# Interface mutations in a minibinder against a Bacteroidota polyketide cyclase/dehydrase

A phenylalanine on a loop was the landmark of this site on a polyketide cyclase/dehydrase from Bacteroidota. The site also included a pair of loop glycines and a helical surface bearing hydrophobic residues and lysines.

Target sequence: MRINEKAPVFQRKEIRIQASPEKVWEVLTNIEKWPEWNNKISKSSAETSIKKGTVFNWKTGGSMIKSKIHTFQPYHLFGWTGKAFGASAIHNWNLYPTEEFTIVSVEESMEGWVAGLFKTQMNKKLGNDMGFWLKRLKLRVEECNLLD

Starting minibinder, 93 residues: SILAQLSRNSQGYTYARMAVIFNGVFEALKRRNANAPREARIEATEQFISVLYMFLQMAKDEGDDSRAMRMAKRYIRELIRKYERELEALKAQ

Here is the predicted structure of the unmutated complex.
Amino acid sequence: MRINEKAPVFQRKEIRIQASPEKVWEVLTNIEKWPEWNNKISKSSAETSIKKGTVFNWKTGGSMIKSKIHTFQPYHLFGWTGKAFGASAIHNWNLYPTEEFTIVSVEESMEGWVAGLFKTQMNKKLGNDMGFWLKRLKLRVEECNLLD
Amino acid sequence: SILAQLSRNSQGYTYARMAVIFNGVFEALKRRNANAPREARIEATEQFISVLYMFLQMAKDEGDDSRAMRMAKRYIRELIRKYERELEALKAQ
Repeated sequence: MRINEKAPVFQRKEIRIQASPEKVWEVLTNIEKWPEWNNKISKSSAETSIKKGTVFNWKTGGSMIKSKIHTFQPYHLFGWTGKAFGASAIHNWNLYPTEEFTIVSVEESMEGWVAGLFKTQMNKKLGNDMGFWLKRLKLRVEECNLLD
Repeated sequence: SILAQLSRNSQGYTYARMAVIFNGVFEALKRRNANAPREARIEATEQFISVLYMFLQMAKDEGDDSRAMRMAKRYIRELIRKYERELEALKAQ
């Protein structure tokens, strides 16, 4: 499922991680461990194994979010949809291996009347949160890699 | 009203206005859906509380210690407390 680049709220960011795509994937898709390395996430859980169609619940900044995985292609594509009051989102992770590092790209679009009315503030928050998420993922993955 | 107490050029006004508008929409939806099943009303209230927490966090992240921003954050917290009490009452029915 592709993000809507014409949505009122839209962000795309990427980072280079000095690790294999397999290692990045293991950390990224271990949803229940997100709070260990991203302190903006206080809770995250799924009742079943992580795959296309899995619903998971997570909490960020006091907000509870319910998300459903729309794409789960190991070591390559991990995407979900989310719903909140007056808004819906598509959130996608893409992993692109190179000889020396993995390029990790994250993108999200938000639609709905809340997104339209507060797009400036919500775009700023989304961009900051995505940048923080990428930085924390890099640190966690590269820390684990060094200790191996 | 809280908006009358704030400078229109302040970030505090922006956040208070967002909360006022969003609260007005939620209260209108509550009236329209007053006869909805209890579980649906619980879920709607939980979702609204989550958005209020998002607004509060966004306001905090501005790093603005002005009186206007403190007033806006206080207003958002009062709304959260109001709807947390409503949520508790719905769950106890």

Helix 1 of the binder met target Phe85, Trp113, Val114, Phe118 and Gln121. Helix 2 shared part of that surface and also reached target Gly62, Ser63, Met122, Lys124 and Lys125. All structures were computer models, and all effects on binding were predicted from them rather than measured.

## Trial 1: p.Glu62Tyr

The p.Glu62Tyr mutation gave a poorer predicted binder than the starting design. Binder Glu62, on helix 2, had formed a salt bridge with target Lys124, whereas tyrosine found no consistent partner. Binder Met54 also lost contact with target Lys125. The likely cost was the removal of a complementary charge.

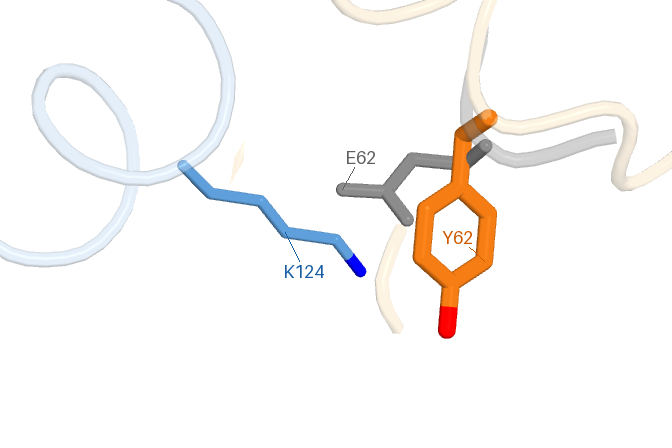
The p.Glu62Tyr mutation beside target Lys124, with the old side chain gray, the new one orange and the target blue. Only one of the repeated predictions is pictured each time, with dashes for its possible hydrogen bonds; the discussion ignores those that don't recur across predictions.

## Trial 2: p.Gln57Ser

The predicted effect of p.Gln57Ser on the starting design was positive. On helix 2, glutamine had only grazed target Gly61, while serine hydrogen-bonded to target Lys125. That lysine lost its contact with binder Met54 but gained a salt bridge with binder Asp61, so the shorter side chain may have let it settle among polar partners. This variant became the best design so far.

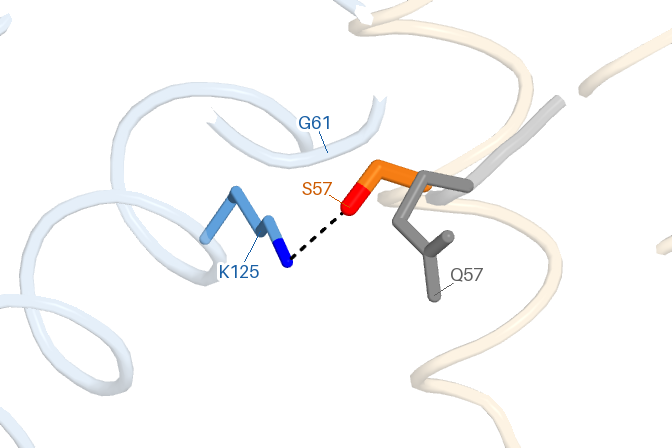
The p.Gln57Ser mutation with target Gly61 and Lys125.

## Trial 3: p.Ser50Ile

With p.Ser50Ile, the design was a much poorer predicted binder than the best design so far. Binder Ser50, on helix 2, had hydrogen-bonded to target Ser63 and the backbone of target Met64. Isoleucine instead lay against target Ile65 and Ala84, and a backbone hydrogen bond between binder Met54 and target Ser63 disappeared. A branched, nonpolar side chain probably disrupted this close polar fit, despite new contacts elsewhere with target Phe85.

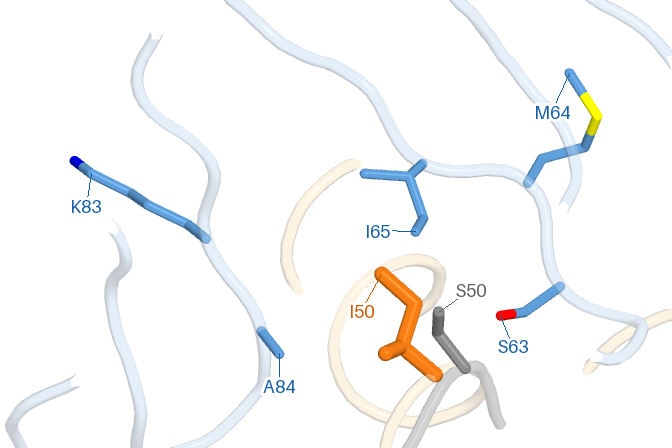
The p.Ser50Ile mutation with target Ser63, Met64, Ile65 and Ala84.

## Trial 4: p.Gln47Arg

The p.Gln47Arg mutation had a strongly negative predicted effect. Binder Gln47, on helix 2, had rested against target Ala84 and Phe85, but arginine only brushed the latter. Binder Tyr15 and Phe55 also parted from target Gln121 and Phe118, respectively. A long, positively charged side chain may have been hard to accommodate near target Lys83.

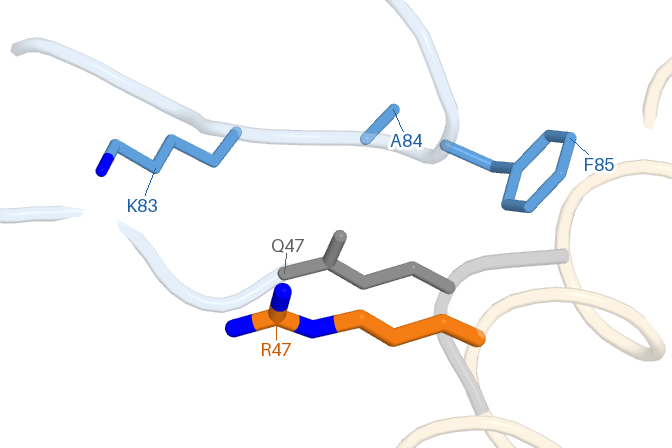
The p.Gln47Arg mutation with target Lys83, Ala84 and Phe85.

## Trial 5: p.Ser57Thr

Introducing p.Ser57Thr produced a much poorer predicted binder. Threonine hydrogen-bonded to the backbone of target Gly61 instead of to target Lys125. Binder Tyr15 and Met18 lost contact with target Gln121, as did binder Phe55 with target Phe118. Since both side chains carry a hydroxyl, threonine's extra methyl group may have redirected it and shifted the binder. Ser57 was retained.

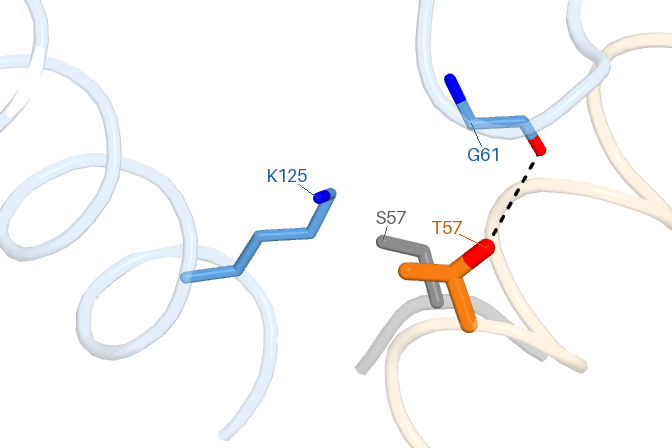
The p.Ser57Thr mutation with target Gly61 and Lys125.

## Trial 6: p.Ser50Phe/p.Ser57His

For p.Ser50Phe/p.Ser57His, the predicted effect was strongly negative. Binder Phe50 pressed against target Ser63, Ile65 and Ala84, and binder His57 against target Gly61 and Lys125, but neither preserved the serines' hydrogen bonds. As in trial 3, the backbone bond between binder Met54 and target Ser63 was lost. Bulk at position 50 was again a plausible cause, although the two mutations' contributions could not be separated.

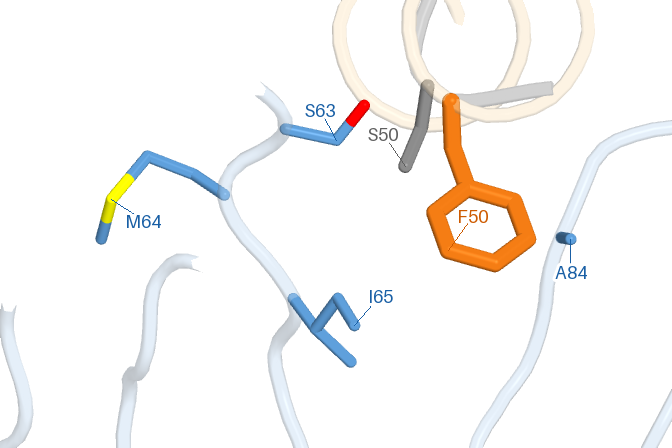
The p.Ser50Phe mutation with target Ser63, Met64, Ile65 and Ala84.

## Trial 7: p.Phe48Ala

The p.Phe48Ala variant was a better predicted binder. The ring of binder Phe48, on helix 2, had leaned on target Phe85, which alanine scarcely reached. No other contacts changed, so the contacts did not explain the gain. Relief of crowding and alanine's preference for helices were both possible reasons. The best design so far now carried Ala48 and Ser57.

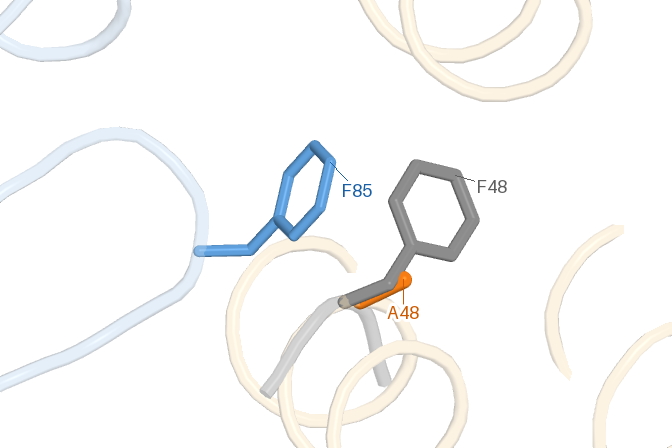
The p.Phe48Ala mutation with target Phe85.

## Trial 8: p.Met18Leu/p.Phe55Met

Together, p.Met18Leu/p.Phe55Met had a strongly negative predicted effect. On helix 1, binder Leu18 kept methionine's contacts with target Phe118 and Gln121 and added Leu117. On helix 2, binder Met55 still met target Phe118. Binder Ile21, however, switched from target Phe118 to Leu117, and binder Tyr53 lost target Ser63. Altered side-chain shapes may have worsened the fit around target Phe118, but neither mutation was tested alone.

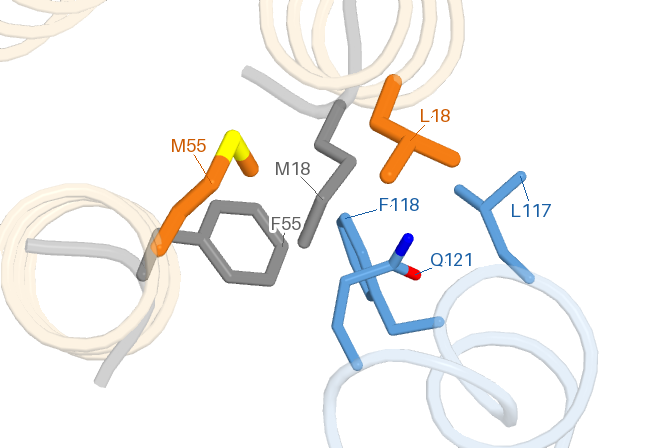
The p.Met18Leu/p.Phe55Met mutations with target Leu117, Phe118 and Gln121.

## Trial 9: p.Asp61Tyr

The p.Asp61Tyr mutation yielded a poorer predicted binder. Binder Asp61, on helix 2, had formed a salt bridge with target Lys125 while sitting near the like charge of target Asp129. Tyrosine lay along target Lys124, Lys125 and Asn128 and hydrogen-bonded to the last. The salt bridge was apparently worth more than these new contacts and any relief from repulsion.

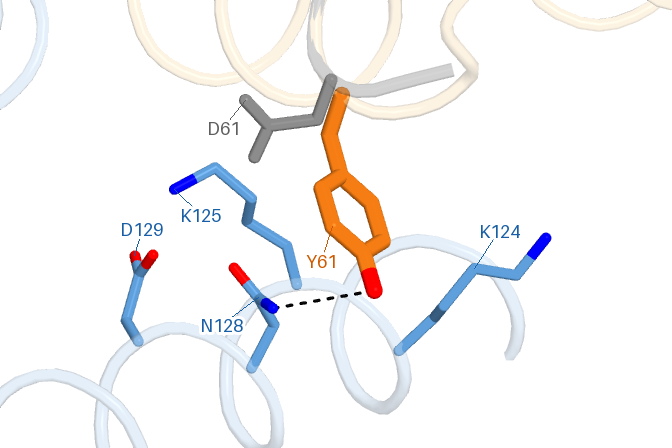
The p.Asp61Tyr mutation with target Lys124, Lys125, Asn128 and Asp129.

## Trial 10: p.Phe26Tyr

The predicted effect of p.Phe26Tyr was about neutral. Either ring at this helix 1 position contacted target Phe85, and binder Leu29 gained a contact with target Trp113. The added hydroxyl found no hydrogen-bond partner on the target, which may explain its lack of effect. Binder Phe26 was kept.

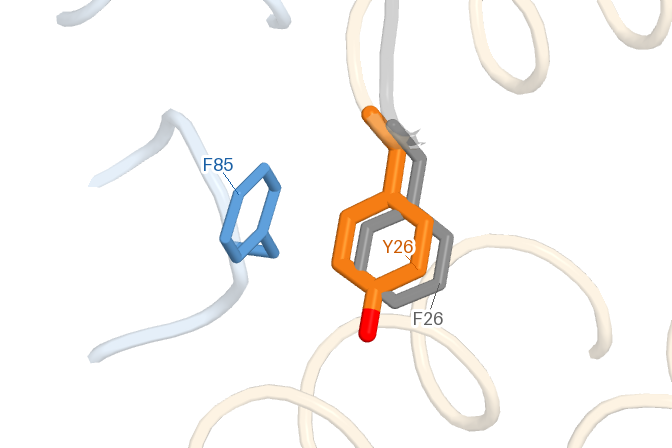
The p.Phe26Tyr mutation with target Phe85.

## Trial 11: p.Phe26Tyr/p.Ser57Glu

The p.Phe26Tyr/p.Ser57Glu variant was a comparable predicted binder to the best design so far and did not replace it. Binder Tyr26 again met target Phe85. Binder Glu57 rested against target Gly61 without serine's hydrogen bond to target Lys125, and binder Asp61 fitted less closely against that lysine. The hydrogen bond therefore seemed dispensable here, perhaps because glutamate's negative charge near the lysine compensated.

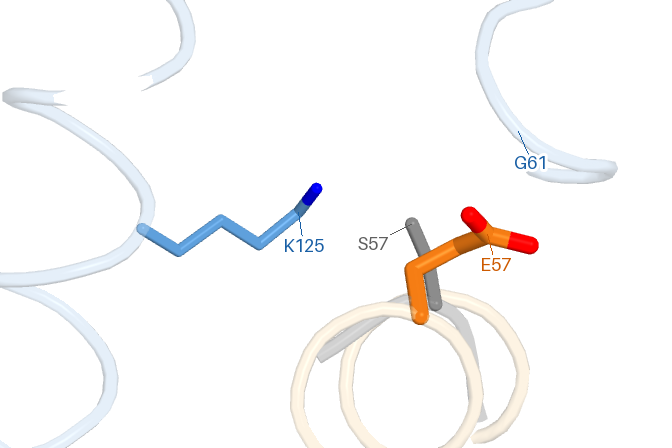
The p.Ser57Glu mutation with target Gly61 and Lys125.

## Trial 12: p.Gln47Ser

With p.Gln47Ser, the predicted effect was negligible. Serine preserved glutamine's contacts with target Ala84 and Phe85 and added a hydrogen bond to the latter's backbone, while binder Phe22 lost target Phe118. A small, uncharged residue seemed acceptable where arginine had not been, but Gln47 stayed in the binder.

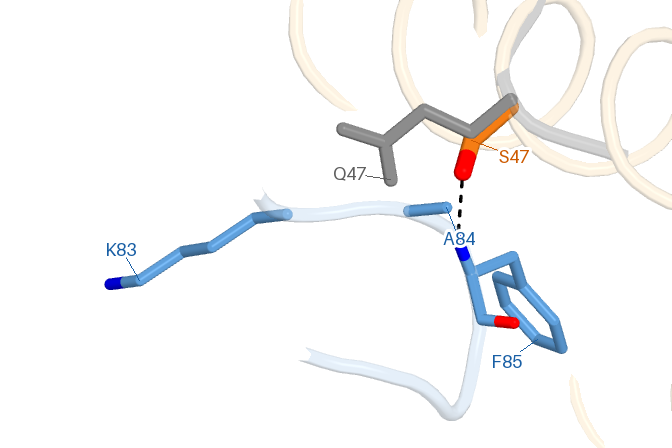
The p.Gln47Ser mutation with target Lys83, Ala84 and Phe85.

## Trial 13: p.Ile21Phe

The p.Ile21Phe mutation made the design a poorer predicted binder. Binder Ile21, on helix 1, had nestled against target Phe118, whereas phenylalanine met target Leu117 instead. The larger, rigid ring probably did not fit the space that isoleucine had filled.

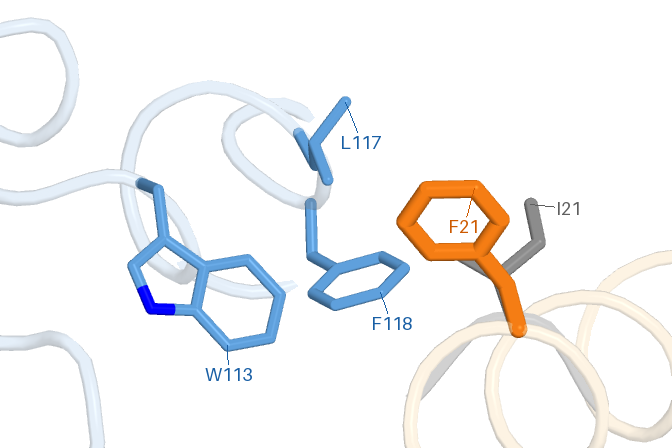
The p.Ile21Phe mutation with target Trp113, Leu117 and Phe118.

## Trial 14: p.Met18Ala/p.Ile21Met

The predicted effect of p.Met18Ala/p.Ile21Met was strongly negative. Binder Ala18 still touched target Phe118 but no longer reached Gln121, and binder Met21 contacted target Leu117 rather than Phe118. Binder Tyr15 and Met58 gained contact with target Phe118 as binder Phe22 lost it. Reduced hydrophobic bulk at position 18 may have loosened this cluster, though the loss could not be assigned to either mutation.

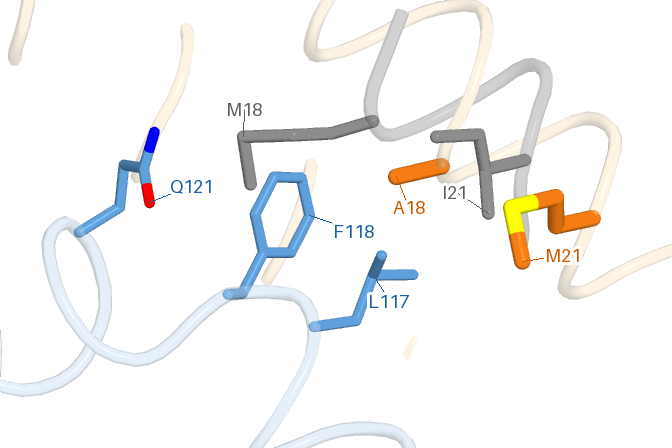
The p.Met18Ala/p.Ile21Met mutations with target Leu117, Phe118 and Gln121.

## Trial 15: p.Tyr53Ser/p.Met54Phe

The p.Tyr53Ser/p.Met54Phe pair gave a better predicted binder. On helix 2, binder Tyr53 had touched target Gly62 and Ser63, and serine kept only Gly62. Binder Met54 had contacted target Met122 and made a backbone hydrogen bond with Ser63. Phenylalanine lacked that bond but spanned target Gly61, Phe85, Met122 and Lys125.

Elsewhere, binder Glu43 gained a salt bridge with target Lys83 and binder Leu29 reached target Trp113, while binder Phe22 and Phe26 left target Phe85. The new ring may have filled the space between the target's loops and helix, with serine making room, but only the pair could be credited. Both mutations joined the best design so far.

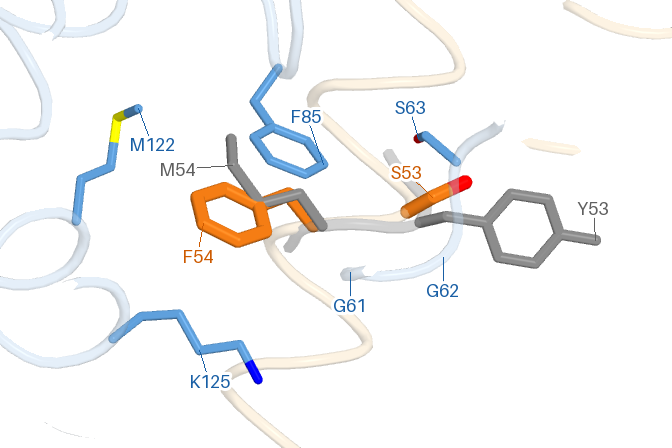
The p.Tyr53Ser/p.Met54Phe mutations with target Gly61, Gly62, Ser63, Phe85, Met122 and Lys125.

## Trial 16: p.Gln47Ala

The p.Gln47Ala mutation had a roughly neutral predicted effect. By now, binder Gln47 lay against target Lys83 and Gly86 and hydrogen-bonded to the glycine's backbone. Alanine only skimmed that glycine, and the salt bridge between binder Glu43 and target Lys83 disappeared. These interactions apparently contributed little overall. The mutation was not carried forward.

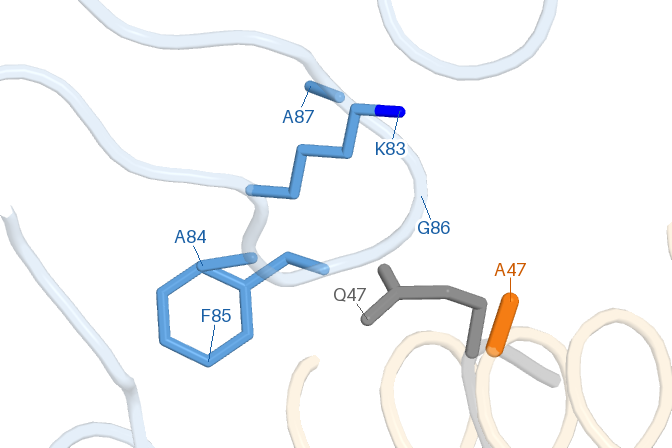
The p.Gln47Ala mutation with target Lys83, Phe85 and Gly86.

## Final design: p.Phe48Ala/p.Tyr53Ser/p.Met54Phe/p.Gln57Ser

The design from trial 15 ranked best overall. It was a much better predicted binder than the starting design, and its interface was modelled with confidence.

Final sequence: SILAQLSRNSQGYTYARMAVIFNGVFEALKRRNANAPREARIEATEQAISVLSFFLSMAKDEGDDSRAMRMAKRYIRELIRKYERELEALKAQ

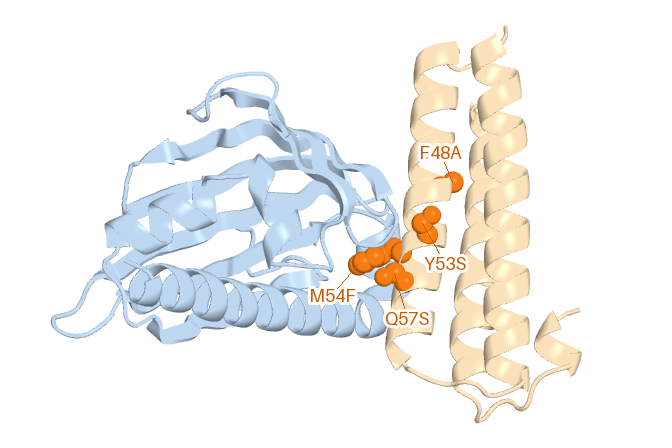
The final complex, with the target pale blue, the binder pale orange and the side chains that differ from the start as orange spheres.

## What the predictions favored

The predictions favored a closely fitted hydrophobic core. Binder Met18, Ile21, Phe22 and Phe55 surrounded target Phe118, binder Val25 and Leu29 covered target Trp113, and binder Val51 and Phe54 met target Phe85. An aromatic residue at binder position 54 was favored together with serine at 53, and alanine was preferred to phenylalanine at 48.

Around this core, they favored a small polar residue, binder Ser50, beside target Ser63, and acidic residues at binder positions 61 and 62 opposite target Lys125 and Lys124. Binder position 57 suited serine, with glutamate comparable alongside Tyr26. Position 26 accepted phenylalanine or tyrosine, and position 47 accepted glutamine, serine or alanine.

The binder residues to avoid, by prediction, were arginine at 47, bulky nonpolar side chains at 50, threonine at 57, tyrosine at 61 or 62 and phenylalanine at 21, along with the paired mutations that reshaped the cluster around target Phe118.